The target is a Knr4/Smi1-like domain-containing protein from Acinetobacter.

Target sequence: MPYQNLNIMYDFGPIDVEVIENFEQDKKINFPLSYKNLMTCHNGVQFIENSFEYSDSNNEIGESSIGFCCFGKELGGDHIENCQDQDIYGQDRIVIFGLNGCGDYIGFDYRSDVNNPKVVLMYHDQYIKDQHGQPKLKLVEVSDSFDNFLSLLR

Starting minibinder sequence: MRNVIVQTKITKEGKVYVTIYVRKDGEPKKEIYKLDEKVDKNKKKLTEEEFKEALSKLPEDVRKRFEFIPKKFTRGWEIVAIDLEER

Here is the predicted structure of the unmutated complex.
């Protein structure tokens, strides 16, 4: 398991995999297998290793935290269905799966492939313009897969 | 000492929660403190001073149990905590 070396601080426990599969069907995407396995067993997991480095748009090293969103209506959880505000993001095909403590979003970027998303960090307070002049939130690529993203956590 | 993570979360309805993630004797624990305040629902993060004010509203026994340490991430400040009872 790609997350076997990560230490869980907290989770909401196991869930029925059909909950995750219904979300995939509704969004017309396929989650990475390791994410689905992780969330099935450890819904809304919080790892002790909860920070990662990334290259920002200036090729400088940034650091961010992550807490995973949860499926269902768990008390105190960041409910994944409530994290999908595409009008605010200004773009489709980004499925949020985590948040940092600064209000930014960590998401699966399906814009190129509904089966093999990249992991991106989307800034909640910085907008750029799309090709039609409409605002969208700035995002940066963190890793090319969820498994590689897990390897960045420390 | 244990790694402890503190997050202040603002819901779509503007409610403020302080969540403390701890690990005690190998057992995971999440402690959630709902503050009976509302902020602007469009607000996405708190400043460092707003974090400190939110933390000051926690119950006294919680505030005495943890040492709260600000940590700067690239996008802003978060608060981490040391569980003083788990030395």

All structures and binding outcomes here are computed predictions, not measurements.

## Candidate 1

Status of Glu78→Lys in the binder: predicted affinity falls far below that of the starting design, our first template. Glu78, on strand 5, hydrogen-bonds to target Ser65 and the backbone of target Gly101, and rests against target Gly101 and Cys102. With lysine, no reliable binding arrangement emerges. A carboxylate accepts hydrogen bonds whereas lysine's amino group donates them, so the charge reversal probably spoils this polar fit. Glu78 stays.

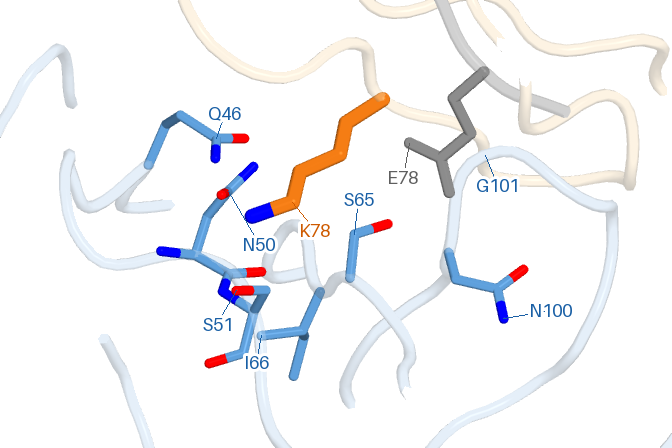
Glu78→Lys laid onto the template's pose, with the old side chain gray, the new one orange and target residues, including Ser65 and Gly101, blue. Throughout, dashed lines are the polar contacts of just the one model drawn; a bond that most other predictions lack is treated as absent in the text.

## Candidate 2

The variant with Val22→Leu and Lys30→Arg is predicted to bind more avidly than the template. On strand 2, binder residue 22 only grazes target Met9 in either form. On strand 3, Arg30 lies against target Tyr10 and Phe12 as lysine does, but its hydrogen bond moves from the backbone of target Gly76 to that of Leu75. Arginine's flat guanidinium may suit a site with both aromatic rings and backbone carbonyls, though neither change is tested alone. Both enter the template.

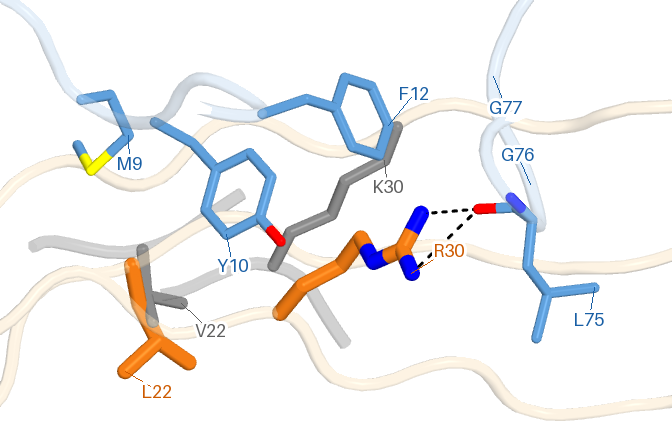
Lys30→Arg and Val22→Leu, with target Met9, Tyr10, Phe12, Leu75 and Gly76.

## Candidate 3

The mutant combining Arg23→Ile, Lys45→Ile and Trp77→Phe looks like a step backward in the predictions. On strand 2, Ile23 trades a hydrogen bond to the backbone of target Ile8 for nonpolar contact with target Met9. Loop residue Ile45 still meets target Cys102 but loses target His124, while binder position 77 remains peripheral. Binder Lys71 also loses its salt bridge to target Glu63, and binder Arg75 and Glu78 come away from target Cys102. The added hydrophobic contact apparently cannot repay these losses, and the template stands.

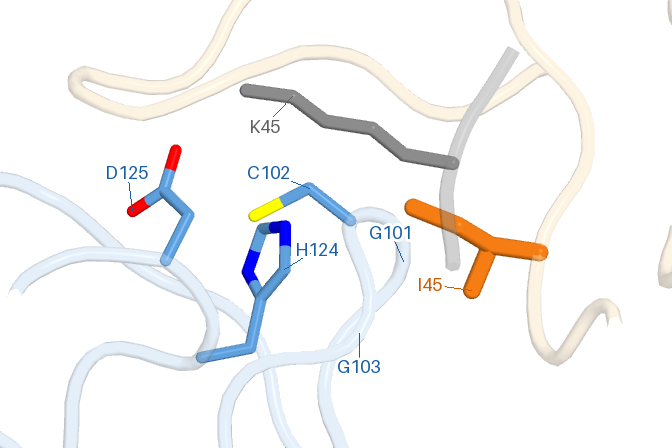
Lys45→Ile, with target Cys102, His124 and Asp125.

## Candidate 4

The substitution Leu22→Ser is computed to outperform the template by a wide margin. Neither side chain at this strand 2 position does more than brush target Met9. Elsewhere, binder Arg30 adds a hydrogen bond to the backbone of target Gly76. The smaller residue may let the strands settle differently, but its own contacts do not explain so large a gain. Ser22 is carried forward.

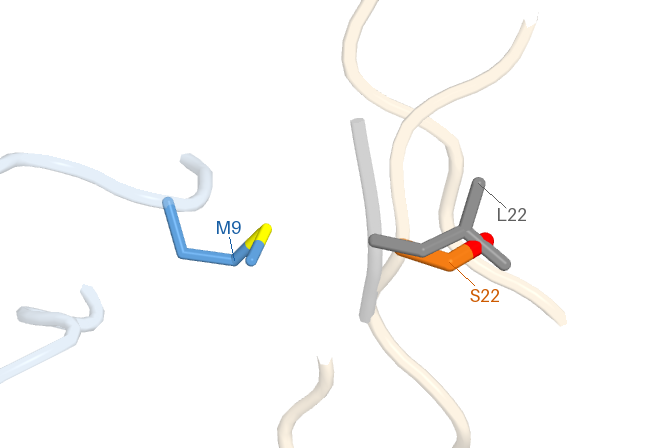
Leu22→Ser, with target Met9.

## Candidate 5

Engineered into the template, Phe73→Tyr and Glu78→Ala loosen predicted binding. On strand 4, Tyr73 keeps the ring's contact with target Glu63, Ser64 and Ser65 and adds a hydrogen bond to target Ser51. Ala78 gives up glutamate's hold on target Ser65, Gly101 and Cys102, and binder Arg2 loses its hydrogen bond to target Asn50. Given candidate 1, the missing carboxylate is the likelier cause, although the changes are not separated. Neither is kept.

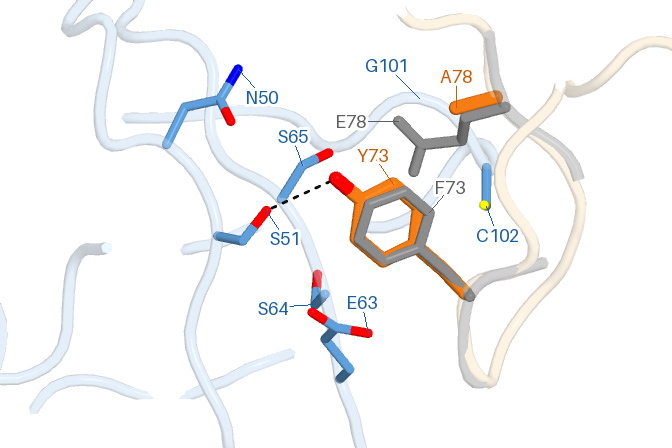
Phe73→Tyr and Glu78→Ala, with target Ser51, Glu63, Ser65, Gly101 and Cys102.

## Candidate 6

Status of Tyr21→Leu, Arg30→Val and Arg75→Met: modelled affinity is greatly diminished. In the template, Tyr21 on strand 2 lies against target Met9, Tyr10 and Gln46, and binder Arg30 links the target's Tyr10 and Phe12 to its Leu75–Gly76 backbone. Binder loop residue Arg75 forms salt bridges with target Asp104 and Asp125. The nonpolar replacements cannot supply side-chain hydrogen bonds or charge, which may be why the variant cannot be placed on the target with any certainty. The template is unchanged.

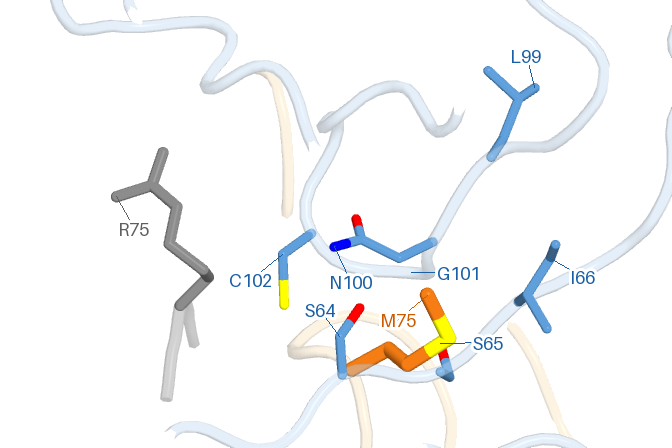
Arg75→Met laid onto the template's pose, with target Ser64, Ser65, Asn100 and Cys102.

## Candidate 7

The Lys29→Leu variant is expected to bind about as well as the template. Although its strand 3 neighbors both engage target Tyr10, binder residue 29 hardly reaches it as either lysine or leucine, which probably explains the tolerance. Binder Phe73 loses contact with target Ser65 at no evident cost. Lys29 stays.

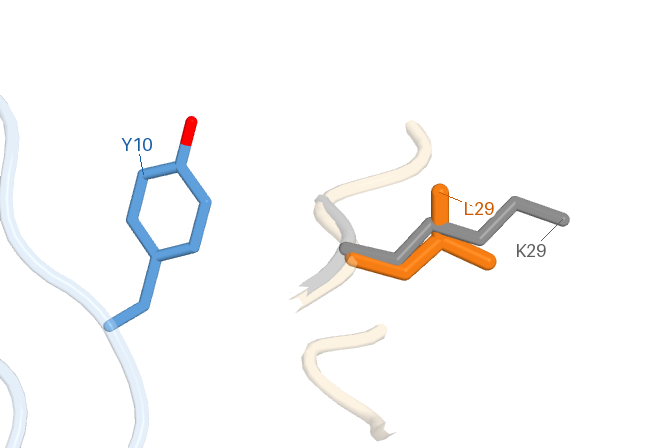
Lys29→Leu, with target Tyr10.

## Candidate 8

Honestly, the Arg2→Tyr and Arg75→Ile mutant looks like a large step backward in predicted binding. In the template, loop residue Arg2 hydrogen-bonds to target Asn50 and the backbone of target Ile48. Binder Arg75 nestles against target Cys102, Asp104 and Tyr123 while making its salt bridges. The variant yields no dependable complex. As in candidate 6, an acidic patch loses its positive partner, a plausible cause that neither candidate isolates. Both changes are dropped.

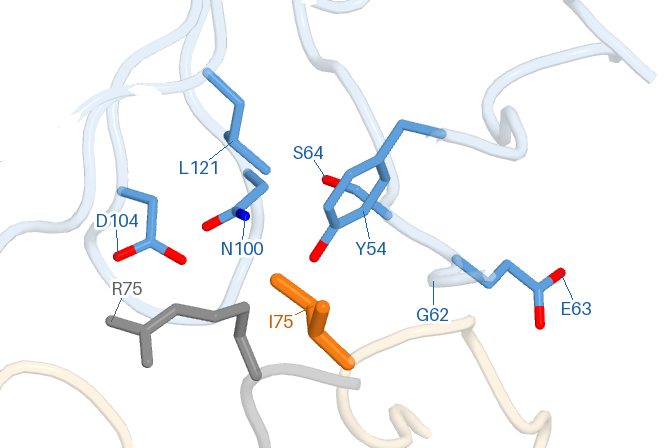
Arg75→Ile laid onto the template's pose, with target Tyr54, Glu63, Asn100 and Asp104.

## Candidate 9

The substitution Arg30→Tyr is predicted to underperform the template severely. Tyrosine still lies against target Tyr10 and Phe12 and bonds to the backbone of target Leu75, but no longer to Gly76. Binder Lys9 and Arg23 gain packing contacts, while binder Lys44 and Lys45 leave target His124 and the salt bridge from binder Lys71 breaks. The rigid ring may seat the binder differently, at the expense of distant contacts. Arg30 stays.

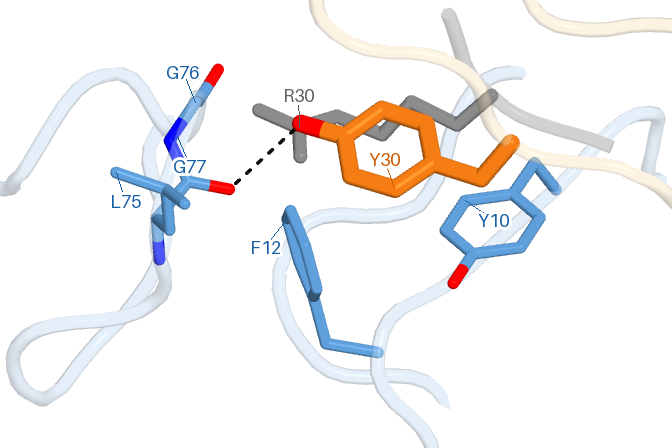
Arg30→Tyr, with target Tyr10, Phe12, Leu75 and Gly76.

## Candidate 10

Built into the template, Ile5→Val and Asp40→Glu preserve predicted binding. On strand 1, the shorter Val5 keeps target Met9 but no longer reaches target Gln46, and binder Arg2 gains contact with target Ile48. Binder loop position 40 has no lasting contact with the target as either acid. A smaller branched side chain seems sufficient beside the methionine, but neither change is adopted here.

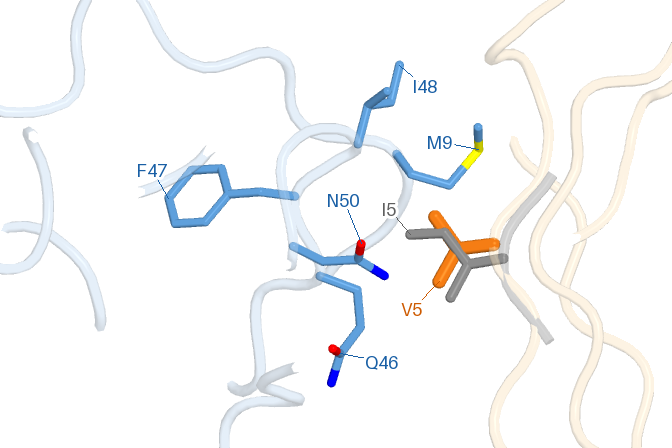
Ile5→Val, with target Met9, Gln46 and Ile48.

## Candidate 11

Status of Pro28→Ile with Lys71→His: computed affinity drops sharply. On strand 3, Ile28 keeps proline's contact with target Tyr10 and adds target Met9. On strand 4, His71, shorter than lysine and usually neutral, loses the salt bridge to target Glu63. Binder Lys9 exchanges its salt bridge to target Asp78 for hydrogen bonds to target Gly77 and His79, while binder Arg30 and Lys44 release target Gly76 and His124, respectively. The lost charge pairs may outweigh the new packing, though either change could be responsible. The template stands.

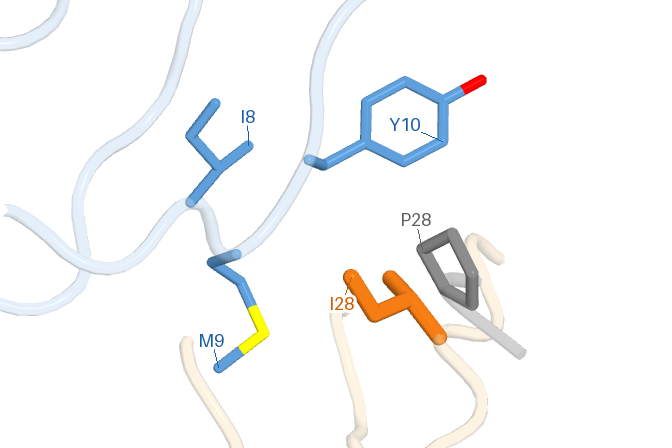
Pro28→Ile, with target Ile8, Met9 and Tyr10.

## Candidate 12

The variant with Arg2→Glu and Arg23→Lys is predicted to bind about as well as the template. Binder Glu2 gives up the hydrogen bonds to target Ile48 and Asn50. Binder Lys23, still a long donor, keeps the bond to the backbone of target Ile8 and also leans on target Met9. Either the bonds from binder Arg2 matter little or the lysine compensates. Neither change is carried forward.

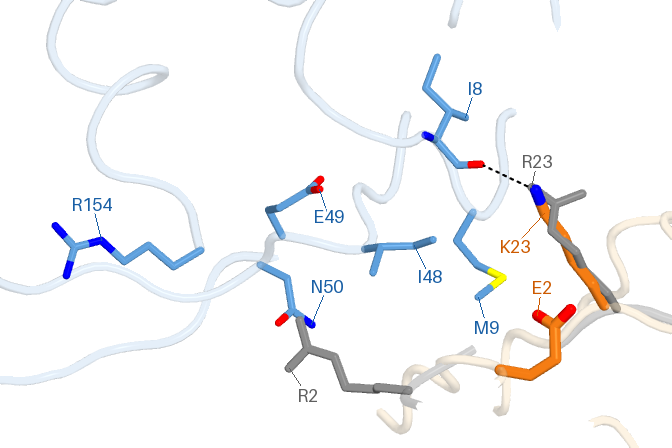
Arg23→Lys and Arg2→Glu, with target Ile8, Met9, Ile48 and Asn50.

## Candidate 13

The Arg2→Tyr, Tyr21→Phe and Glu78→Asp mutant looks like a setback for modelled binding. Binder Tyr2 makes no stable contact, and binder Phe21 keeps target Tyr10 but exchanges target Met9 and Gln46 for Phe12. Binder Asp78 hydrogen-bonds to target Asn50 and Ser65 but misses target Gly101 and Cys102, perhaps because it is shorter than glutamate. The whole binder shifts, gaining contacts such as its Ile32 against target Leu75 while its Lys44 and Lys45 leave target His124. No single change can be blamed, and none is kept.

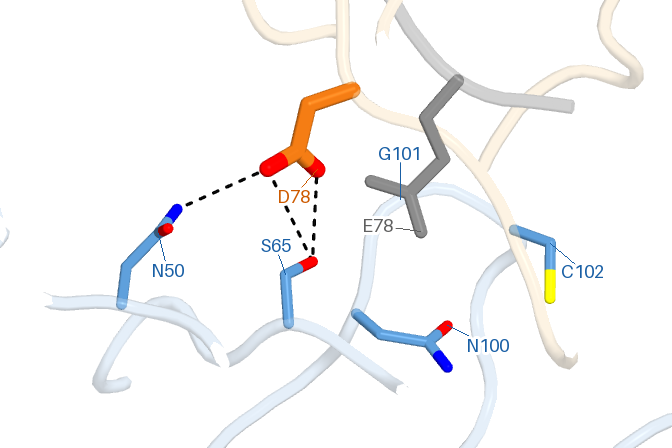
Glu78→Asp, with target Asn50, Ser65, Gly101 and Cys102.

## Candidate 14

The substitution set Ile5→Val, Thr8→Val and Glu37→Tyr is predicted to outperform the template. Binder Val5 again keeps target Met9 and loses target Gln46. Also on strand 1, Val8 loses threonine's faint touch on target Gly101, while binder loop position 37 has no steady partner before or after. Binder Lys9 gains a hydrogen bond to the backbone of target Gly76. Since Val5 also appears in the neutral candidate 10, the other changes may contribute, perhaps through valine's preference for strands, but the contacts leave the cause unclear. All three enter the template.

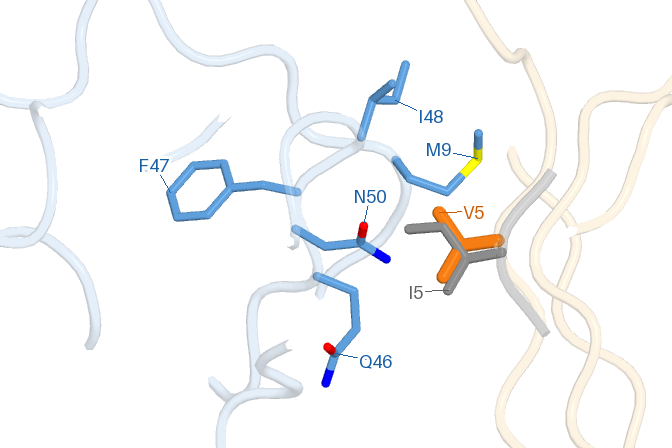
Ile5→Val, with target Met9, Gln46, Phe47 and Ile48.

## Candidate 15

Introduced into the template, Arg23→Leu, Arg30→Ala and Lys44→Leu greatly loosen predicted binding. Binder Leu23 touches target Met9 but loses the bond to the backbone of target Ile8. Binder Ala30 retains only target Tyr10, losing Phe12 and the bonds to Leu75 and Gly76. Loop residue Leu44 still meets target His124, while binder Tyr21 slips off target Met9. Removing donors to the target backbone is a likely cost, consistent with candidates 3 and 6. The template stands.

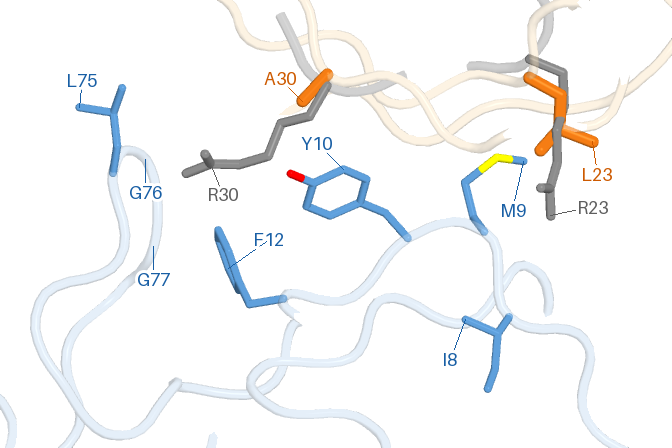
Arg30→Ala and Arg23→Leu, with target Ile8, Met9, Tyr10, Phe12, Leu75 and Gly76.

## Candidate 16

Status of Asn3→Val with Lys44→Ile: predicted affinity is much lower than the template's. Both positions lie in binder loops. Residue 3 remains marginal, near target Met9, while Ile44 keeps target His124 and adds target Gly103. Binder Arg30 loses its bond to target Gly76, but these small differences do not readily explain so large a drop. Both changes are discarded.

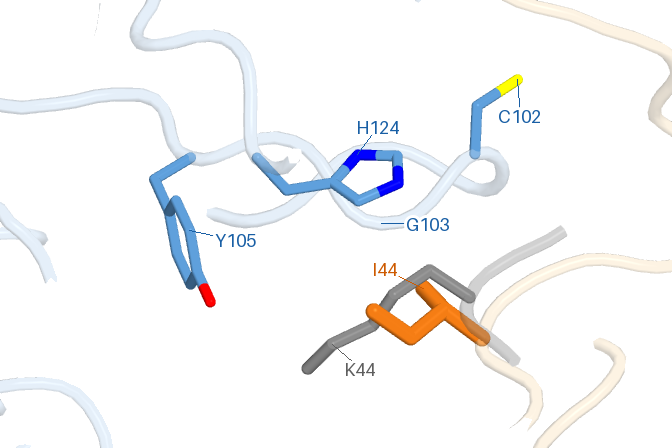
Lys44→Ile, with target Gly103, Tyr105 and His124.

## Candidate 17

The Lys45→Arg variant is expected to bind about as well as the template. In this binder loop, arginine keeps lysine's contacts with target Cys102 and His124 and adds a salt bridge to target Asp125. The attraction may only repay the cost of shedding water and immobilizing a flexible side chain. Lys45 stays.

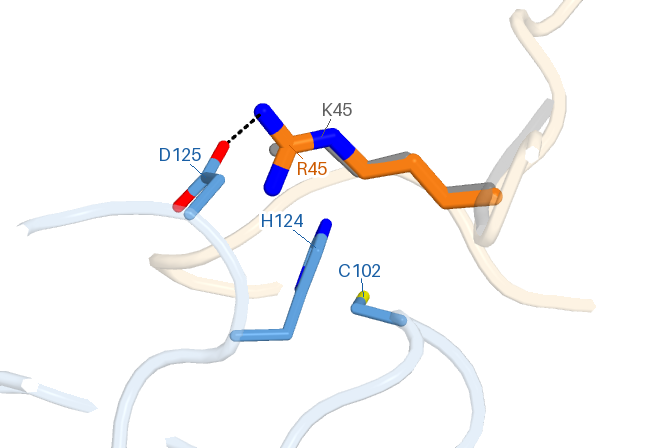
Lys45→Arg, with target Cys102, His124 and Asp125.

## The resulting design

Candidate 14 is the best overall and is predicted to bind far better than the start. It carries Ile5→Val, Thr8→Val, Val22→Ser, Lys30→Arg and Glu37→Tyr.

Final sequence: MRNVVVQVKITKEGKVYVTIYSRKDGEPKREIYKLDYKVDKNKKKLTEEEFKEALSKLPEDVRKRFEFIPKKFTRGWEIVAIDLEER

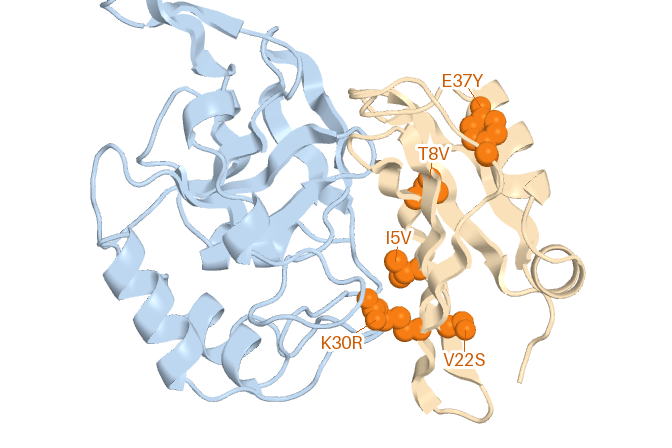
The whole final complex, with the target pale blue, the binder pale orange and side chains that differ from the start as orange spheres.

## What this target wants

Around target Met9, Tyr10 and Phe12, the predictions favor packing combined with hydrogen bonds to nearby backbone. Binder Val5, Tyr21 and Pro28 supply packing, binder position 23 suits a long donor such as arginine or lysine, and binder Arg30 does both jobs. Just off the interface, serine is strongly favored over leucine at binder position 22.

Across the rest of the site, they favor positive side chains facing acids: binder Lys9 with target Asp78, binder Lys71 with target Glu63, and binder Arg75 with target Asp104 and Asp125. The binder's aromatic Phe73 and the backbone of its Thr74 hold the target strand around Glu63. Binder position 78 appears to need glutamate's charge and reach to span target Ser65 and Gly101. Beside target His124, the favored designs keep basic residues at binder positions 44 and 45.

The predictions argue most directly against lysine at binder position 78 and tyrosine at 30. They also disfavor every combination tried that puts a nonpolar residue at binder position 23, 30, 44, 45 or 75, even where new packing appears.